The target was a bacterial cupin with this sequence: MDNLFAKLPPLTAPDETVRQLLSQPGLRIERIVSTGQSSPPGFWYDQAEGEWVLLVQGCANLRFEDEAQVRHLKAGDHVDIAPHRRHRVDWTSPDRVTIWLAVYYDAATASDSAPCCASEECFGKWSSAP

The starting design was a 90-residue helical minibinder: QLSLAEQRRAARRLLRAALRILRRGEAAYERLARYMNRQGFGKRSYRLLFAVFQRARQEEPDLEEVRRFVARNPEEVEAVARAMEAVLRQ

Backbone model:
């Protein structure tokens, strides 16, 4: 039996620690542990997968490119990140272990050949943006 | 899967490229970020990149730690290495 609070890295861990909890077609679940890591300057995640994320413990600042204010997350907060919605982690606490439960899911079930893909034809990507 | 020799070769390649980007300064690092975003890199690729740069910033970078990240992320290695090298050619 696994526990989200077991086998945590020390606060001195230099990198986020990722553990895959479940993997099936169209669905992945990961435990992500941060100990003060943040997204580098200029990095925006722009992933094809949808991502529902729960902050189980700790605190973090999550920024969406399309929002003026950063989101200050605390334990119990959850966010659904739509496919290709650009985001970054501005900060995670260096003084406490931050535990994220991330669920990655496929964007659509209406069609496997949906026009929005991770290629050059997806909206909001660089395909035609000057 | 990569052999041990291939893992070490890839680790050296990644670390060398990261050191060269760091010598160019923050603007080169930011260009790498934008390039990777335009190419659609996922979080797994960024985790490899961050781990490599974390070691590149050490006074004596630990190649064995980089090799272990390569071993855990073999599919990401070529694309991440090429992205760094592309930025270095600018």
């Amino acid at each position: 039996m696994d526990n989200l609070f077991a086998k945590l890295p020390p606060l001195t861990a230099p990198d986020e620690t990722v553990r895959q909890l479940l993997s099936q077609p169209g669905l992945r679940i990961e435990r992500i542990v941060s100990t003060g890591q943040s997204s580098p300057p200029g990095f925006w995640y722009d992933q094809a997968e949808g991502e529902w994320v729960l902050l189980v413990q700790g605190c973090a600042n999550l920024r969406f490119e399309d929002e003026a204010q950063v989101r200050h997350l605390k334990a119990g907060d959850h966010v659904d990140i739509a496919p290709h919605r650009r985001h970054r982690v501005d900060w995670t606490s260096p003084d406490r272990v931050t535990i994220w439960l991330a669920v990655y899911y496929d964007a659509a079930t209406a069609s496997d050949s949906a026009p929005c893909c991770a290629s050059e034809e997806c909206f909001g990507k660089w395909s035609s943006a000057p | 899967q990569l052999s041990l020799a291939e893992q070490r070769r890839a680790a050296r390649r990644l670390l060398r490229a990261a050191l060269r980007i760091l010598r160019r300064g923050e603007a080169a690092y930011e260009r790498l970020a934008r390039y990777m975003n335009r190419q659609g890199f996922g979080k797994r690729s960024y985790r490899l990149l961050f781990a490599v740069f974390q070691r590149a910033r050490q006074e004596e970078p630990d190649l064995e730690e980089v090799r272990r990240f390569v071993a855990r992320n073999p599919e990401e290695v070529e694309a991440v290495a090429r992205a760094m090298e592309a930025v270095l050619r600018q």

The site on the cupin combined loops and strands. One loop presented Pro14, Asp15 and Glu16, and another offered the rings of Pro40, Phe43 and Tyr45. The strands contributed nonpolar Val18 and Ile32 alongside charged Arg28, Glu30 and Glu51. The binder met this surface mainly through helix 3, with further contacts from helices 2 and 4. All structures and binding outcomes described here were computed, not measured in a laboratory.

The first mutant combined R38V in helix 2 with R44I in helix 3. In the parent, meaning the best design so far, Arg38 had no lasting target contact, while Arg44 sat near the target's like-charged Arg28. This variant was predicted to bind less tightly than the parent and was set aside. It could not be placed reliably on the target, so no contacts explained why removing an apparent repulsion failed to help.

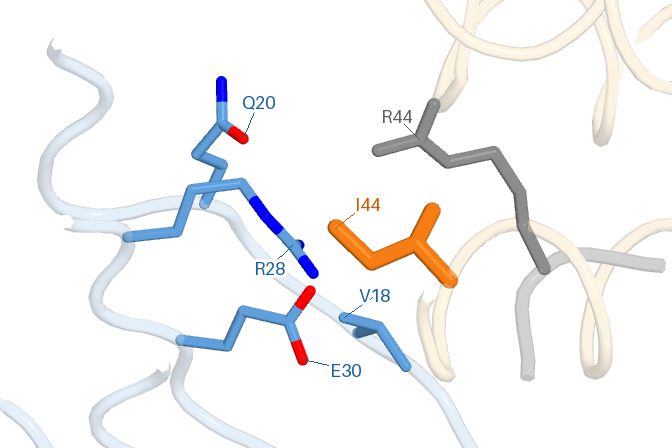
R44I is shown with the old side chain in gray, the new one in orange, and target residues Val18, Gln20, Arg28 and Glu30 in blue. Dashes in these pictures mark polar contacts in a single prediction; some don't hold up in repeat predictions, and the text doesn't count them.

L32Y and R47M changed the binder's Leu32, which grazed target Phe43 from helix 2, and Arg47, which lay against target Val18 from helix 3 and formed a salt bridge with target Glu30. Carrying both, the design was expected to be a weaker binder than the parent. No dependable bound structure emerged, and neither mutation could be blamed individually.

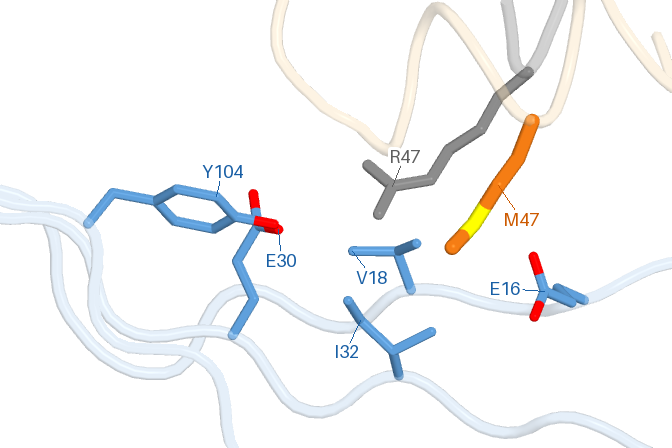
R47M is shown among target residues Glu16, Val18, Glu30, Ile32 and Tyr104.

R55V replaced a helix 3 arginine that formed a salt bridge with target Asp15. The mutation made for a worse binder in the prediction. The mutant's placement was uncertain, but valine cannot pair with a carboxylate, so loss of the bridge was a likely cause.

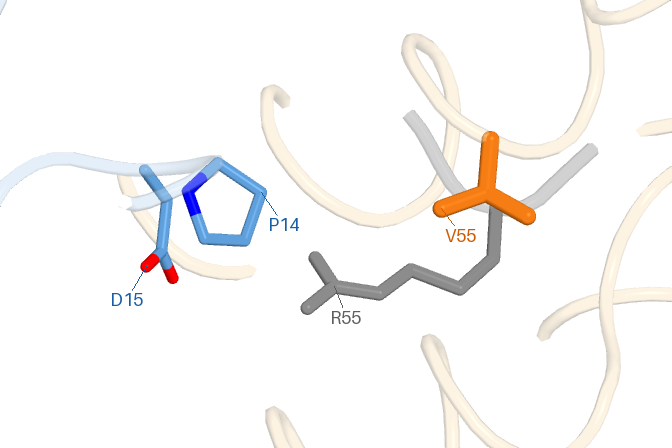
R55V is shown beside target Pro14 and Asp15.

R47H altered only the binder arginine that touched target Val18 and Glu30. With histidine in place, computed binding stayed level, and the parent was retained. His47 kept the Val18 contact but lost the salt bridge, which suggested that this particular charge pair contributed little overall.

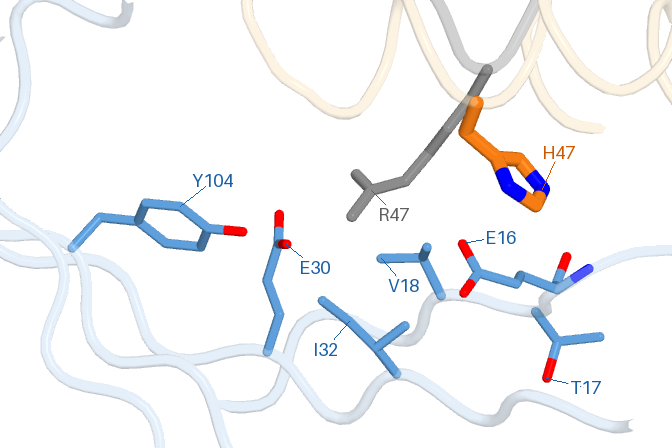
R47H is shown with target residues including Glu16, Val18, Glu30 and Ile32.

R47F and F50S changed that same arginine together with Phe50, a helix 3 residue resting on target Pro40 and Phe43. This variant was predicted to bind less tightly than the parent. It gave no trustworthy bound structure. Since position 47 had tolerated histidine, trading the Phe50 ring for a small polar serine seemed the likelier cause, although the pairing left this open.

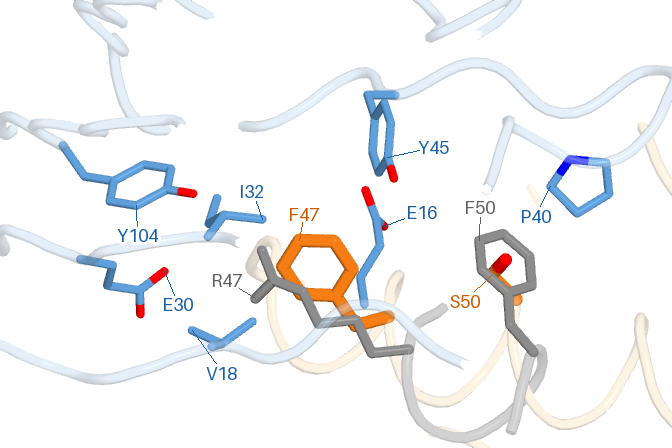
R47F and F50S are shown with target residues including Val18, Glu30, Pro40 and Tyr45.

Y46M replaced a helix 3 tyrosine that lay against target Phe43 and Tyr45. Carrying it, the binder was predicted to be little different from the parent, which was kept. Met46 reached both rings, while binder Arg44 gained a salt bridge to target Glu30 and binder Leu49 lost touch with target Phe43. A long, flexible nonpolar side chain could apparently stand in for tyrosine.

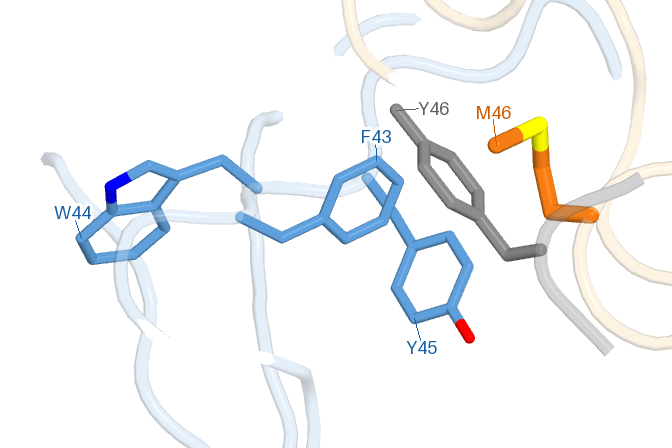
Y46M is shown beside target Phe43, Trp44 and Tyr45.

Q54R changed a helix 3 glutamine that rested against target Pro14. In the computation it made for a far better binder, and this mutant became the parent. Arg54 still touched Pro14, but also hydrogen-bonded to its backbone and formed a salt bridge with target Asp15. The binder shifted on the target, and its Leu49 left target Phe43. Arginine's reach and positive charge probably suited this acidic loop, letting one side chain engage both backbone and carboxylate.

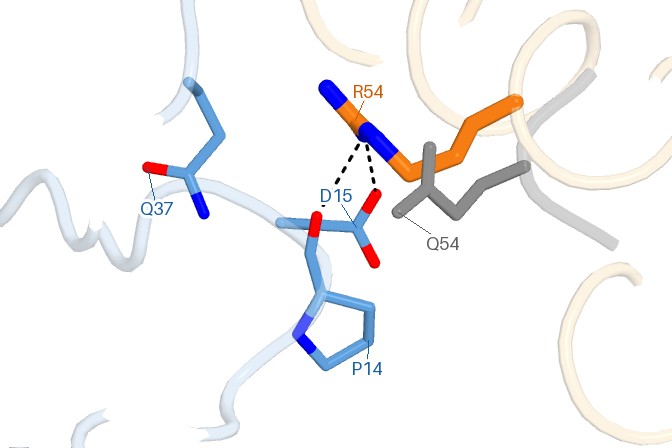
Q54R is shown with target Pro14, Asp15 and Gln37.

Y29L and R47Y came next. The binder's Tyr29, in helix 2, touched target Pro40, and its Arg47 now hydrogen-bonded to target Tyr104 besides contacting Val18 and Glu30. With both mutations in place, modelled binding stayed level, and neither was kept. Leu29 made no lasting contact, while Tyr47 lay against target Glu16, Val18 and Ile32. Either the lost interactions mattered little or the new packing offset them.

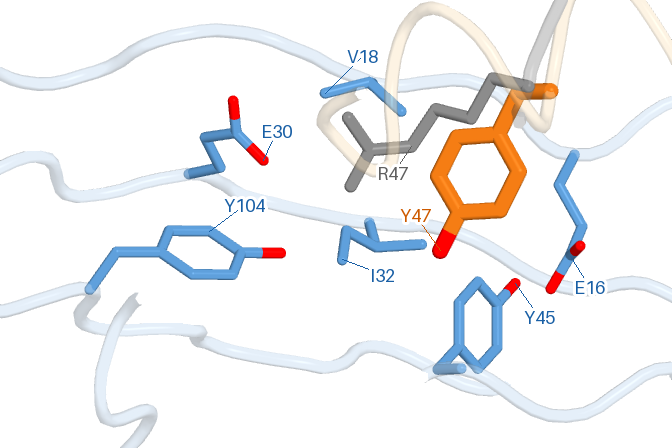
R47Y is shown with target residues including Glu16, Val18, Ile32 and Tyr104.

Y46V put valine where the binder's tyrosine met target Phe43 and Tyr45. This variant was predicted to bind less tightly than the parent. Val46 still touched both rings, but binder Arg47 exchanged its links to target Glu30 and Tyr104 for a salt bridge to Glu16. Short, beta-branched valine probably filled the space less well than tyrosine or methionine, and it is also less favorable in a helix.

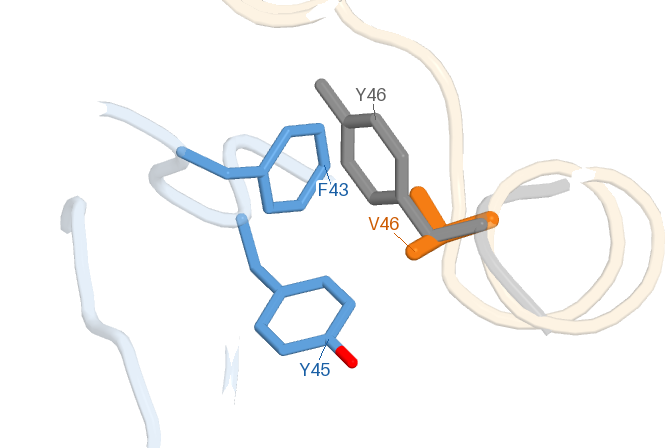
Y46V is shown beside target Phe43 and Tyr45, with the old binder superimposed on the new pose.

A33Y and Y46F changed the binder's Ala33, which touched target Phe43 from helix 2, and Tyr46, which touched target Phe43 and Tyr45. Carrying the pair, the design was expected to be a far stronger binder, and it became the parent. Tyr33 extended across target Pro40 as well as Phe43, while Phe46 kept both aromatic partners. Fuller coverage of this nonpolar loop was a plausible reason, although neither mutation was tested alone.

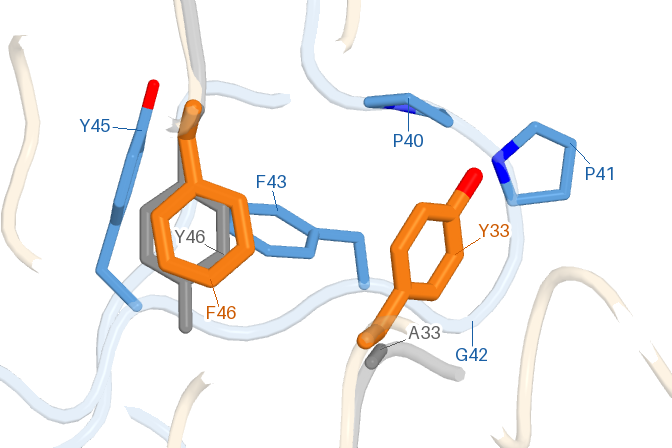
A33Y and Y46F are shown against target Pro40, Pro41, Gly42, Phe43 and Tyr45.

F50V replaced the binder's ring lying against target Pro40 and Phe43. It made for a far worse binder in the prediction. Val50 only brushed target Asp15 and Pro40, and hydrogen bonds were lost from binder Asn37 to the target's Asp46 backbone and from binder Arg44 to target Gln20. The large ring probably both covered the loop and helped seat the surrounding interface.

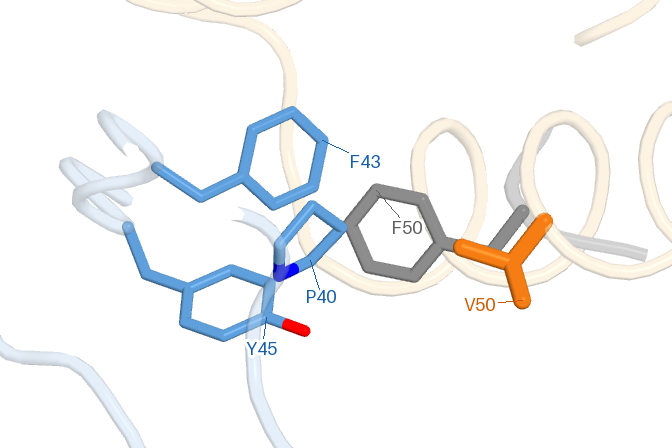
F50V is shown with target Pro40, Phe43 and Tyr45.

Y33W and K43M were made together. Binder Tyr33 covered target Pro40 and Phe43. Binder Lys43, in helix 3, lay along the target's Tyr45 and Gln47, hydrogen-bonded to its Gln47 and His87, and formed a salt bridge with its Glu51. With both mutations in place, predicted binding fell sharply. Met43 touched target Tyr45 and Tyr104 but made none of the polar bonds, and Trp33 met target Gly42 and Phe43 without Pro40. Losing the lysine's network was a likely cost, though the bulkier tryptophan may have contributed.

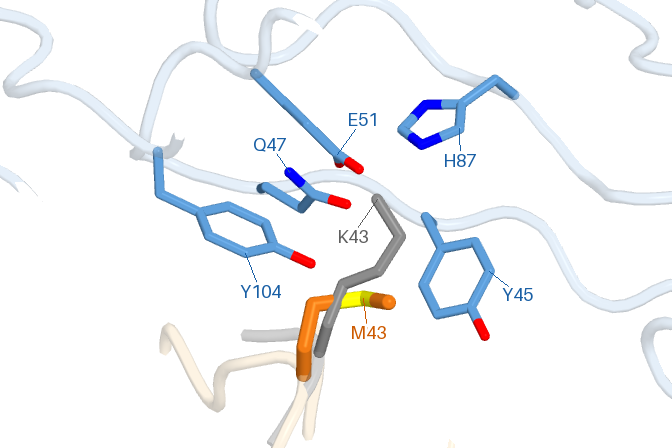
K43M is shown among target Tyr45, Gln47, Glu51, His87 and Tyr104.

Y33F and F46L changed the binder's Tyr33, on target Pro40 and Phe43, and its Phe46, on target Phe43 and Tyr45. This variant was computed to bind far less tightly than the parent. Both new residues kept the same partners, and binder Arg47 switched its salt bridge from target Glu30 to Glu16. The contacts did not explain so large a loss; the missing hydroxyl, leucine's shape or both may have mattered.

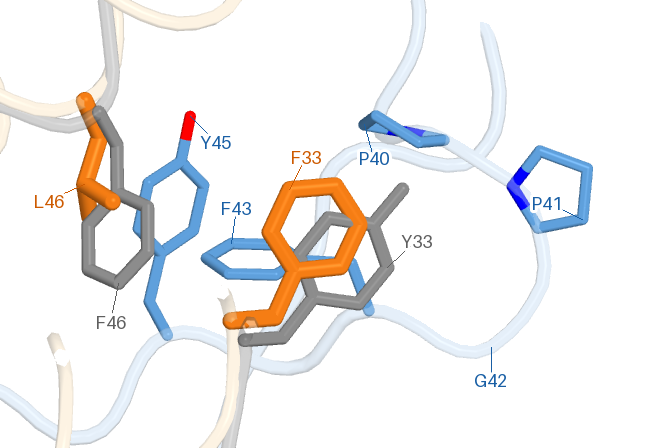
Y33F and F46L are shown with target residues including Pro40, Phe43 and Tyr45.

F41I and R54Q changed a binder loop residue with no lasting target contact and the arginine that engaged target Pro14 and Asp15. Carrying them, the design was expected to be a far weaker binder than the parent. Ile41 likewise made no stable contact, and Gln54 merely grazed Pro14 and Asp15. Given the earlier effect of Q54R alone, its reversal probably accounted for much of the drop.

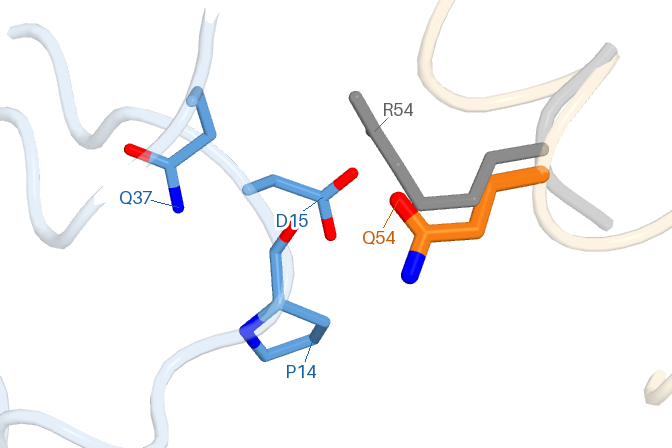
R54Q is shown beside target Pro14, Asp15 and Gln37.

F46G removed the binder side chain that met target Phe43 and Tyr45. As modelled, it made for a far worse binder. Gly46 had no persistent target contact, and binder Asn37 lost its hydrogen bond to the target's Asp46 backbone. Glycine probably left the rings uncovered and may also have loosened helix 3.

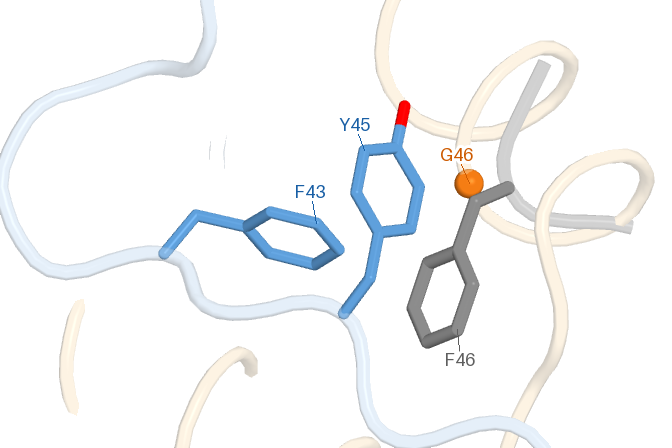
F46G is shown with target Phe43 and Tyr45.

Y29P and F69V changed the binder's Tyr29, which had no stable target contact in this parent, and Phe69, which leaned on target Asp15 from helix 4. With both in place, predicted binding rose, and the pair was kept. Pro29 made no lasting contact, and Val69 only skimmed Asp15. Elsewhere, binder Glu30 reached target Gly42, binder Lys43 touched target Tyr104, and binder Arg47 formed a salt bridge with target Glu16. The benefit may have come from a subtle adjustment of fit, and could not be assigned to either mutation.

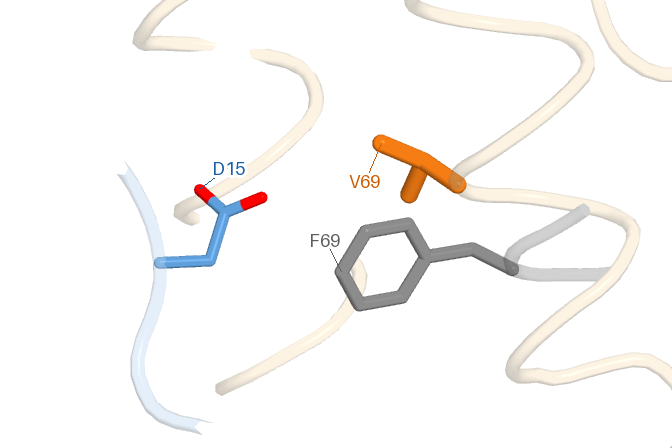
F69V is shown beside target Asp15.

That mutant was the best design overall. It carried Y29P, A33Y, Y46F, Q54R and F69V, and was predicted to bind far better than the starting design.

Its sequence was: QLSLAEQRRAARRLLRAALRILRRGEAAPERLYRYMNRQGFGKRSFRLLFAVFRRARQEEPDLEEVRRVVARNPEEVEAVARAMEAVLRQ

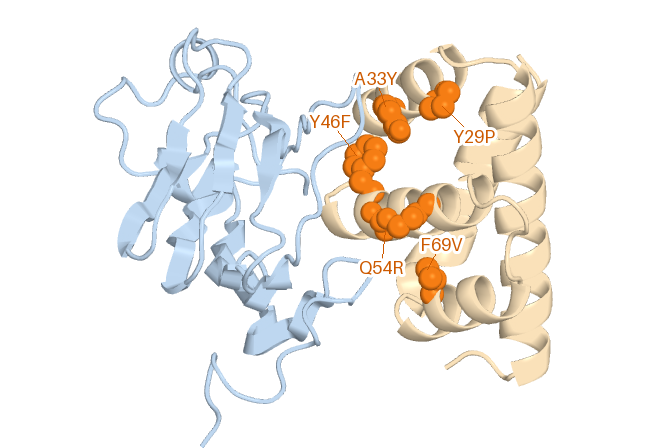
The whole final complex is shown with the target in pale blue, the binder in pale orange, and the side chains that differ from the start as orange spheres.

The predictions favored a binder that covered the target's Pro40, Phe43 and Tyr45 with large side chains. The best combination was Tyr33, Phe46 and Phe50 on the binder, although methionine had matched tyrosine at position 46. They also favored positive charge around target Asp15, supplied by binder Arg54 and Arg55 and joined in the final design by Arg72. Binder Lys43 suited the polar cluster of target Gln47, Glu51 and His87, while binder Asn37, never varied, hydrogen-bonded to the target backbone.

Binder positions 29, 47 and 69 appeared more forgiving, and position 47 accepted histidine or tyrosine without a salt bridge. The changes to avoid, by these predictions, were small side chains at binder positions 46 and 50, loss of arginine at 54 or 55 and, less certainly, a nonpolar replacement for Lys43 or a different ring at 33.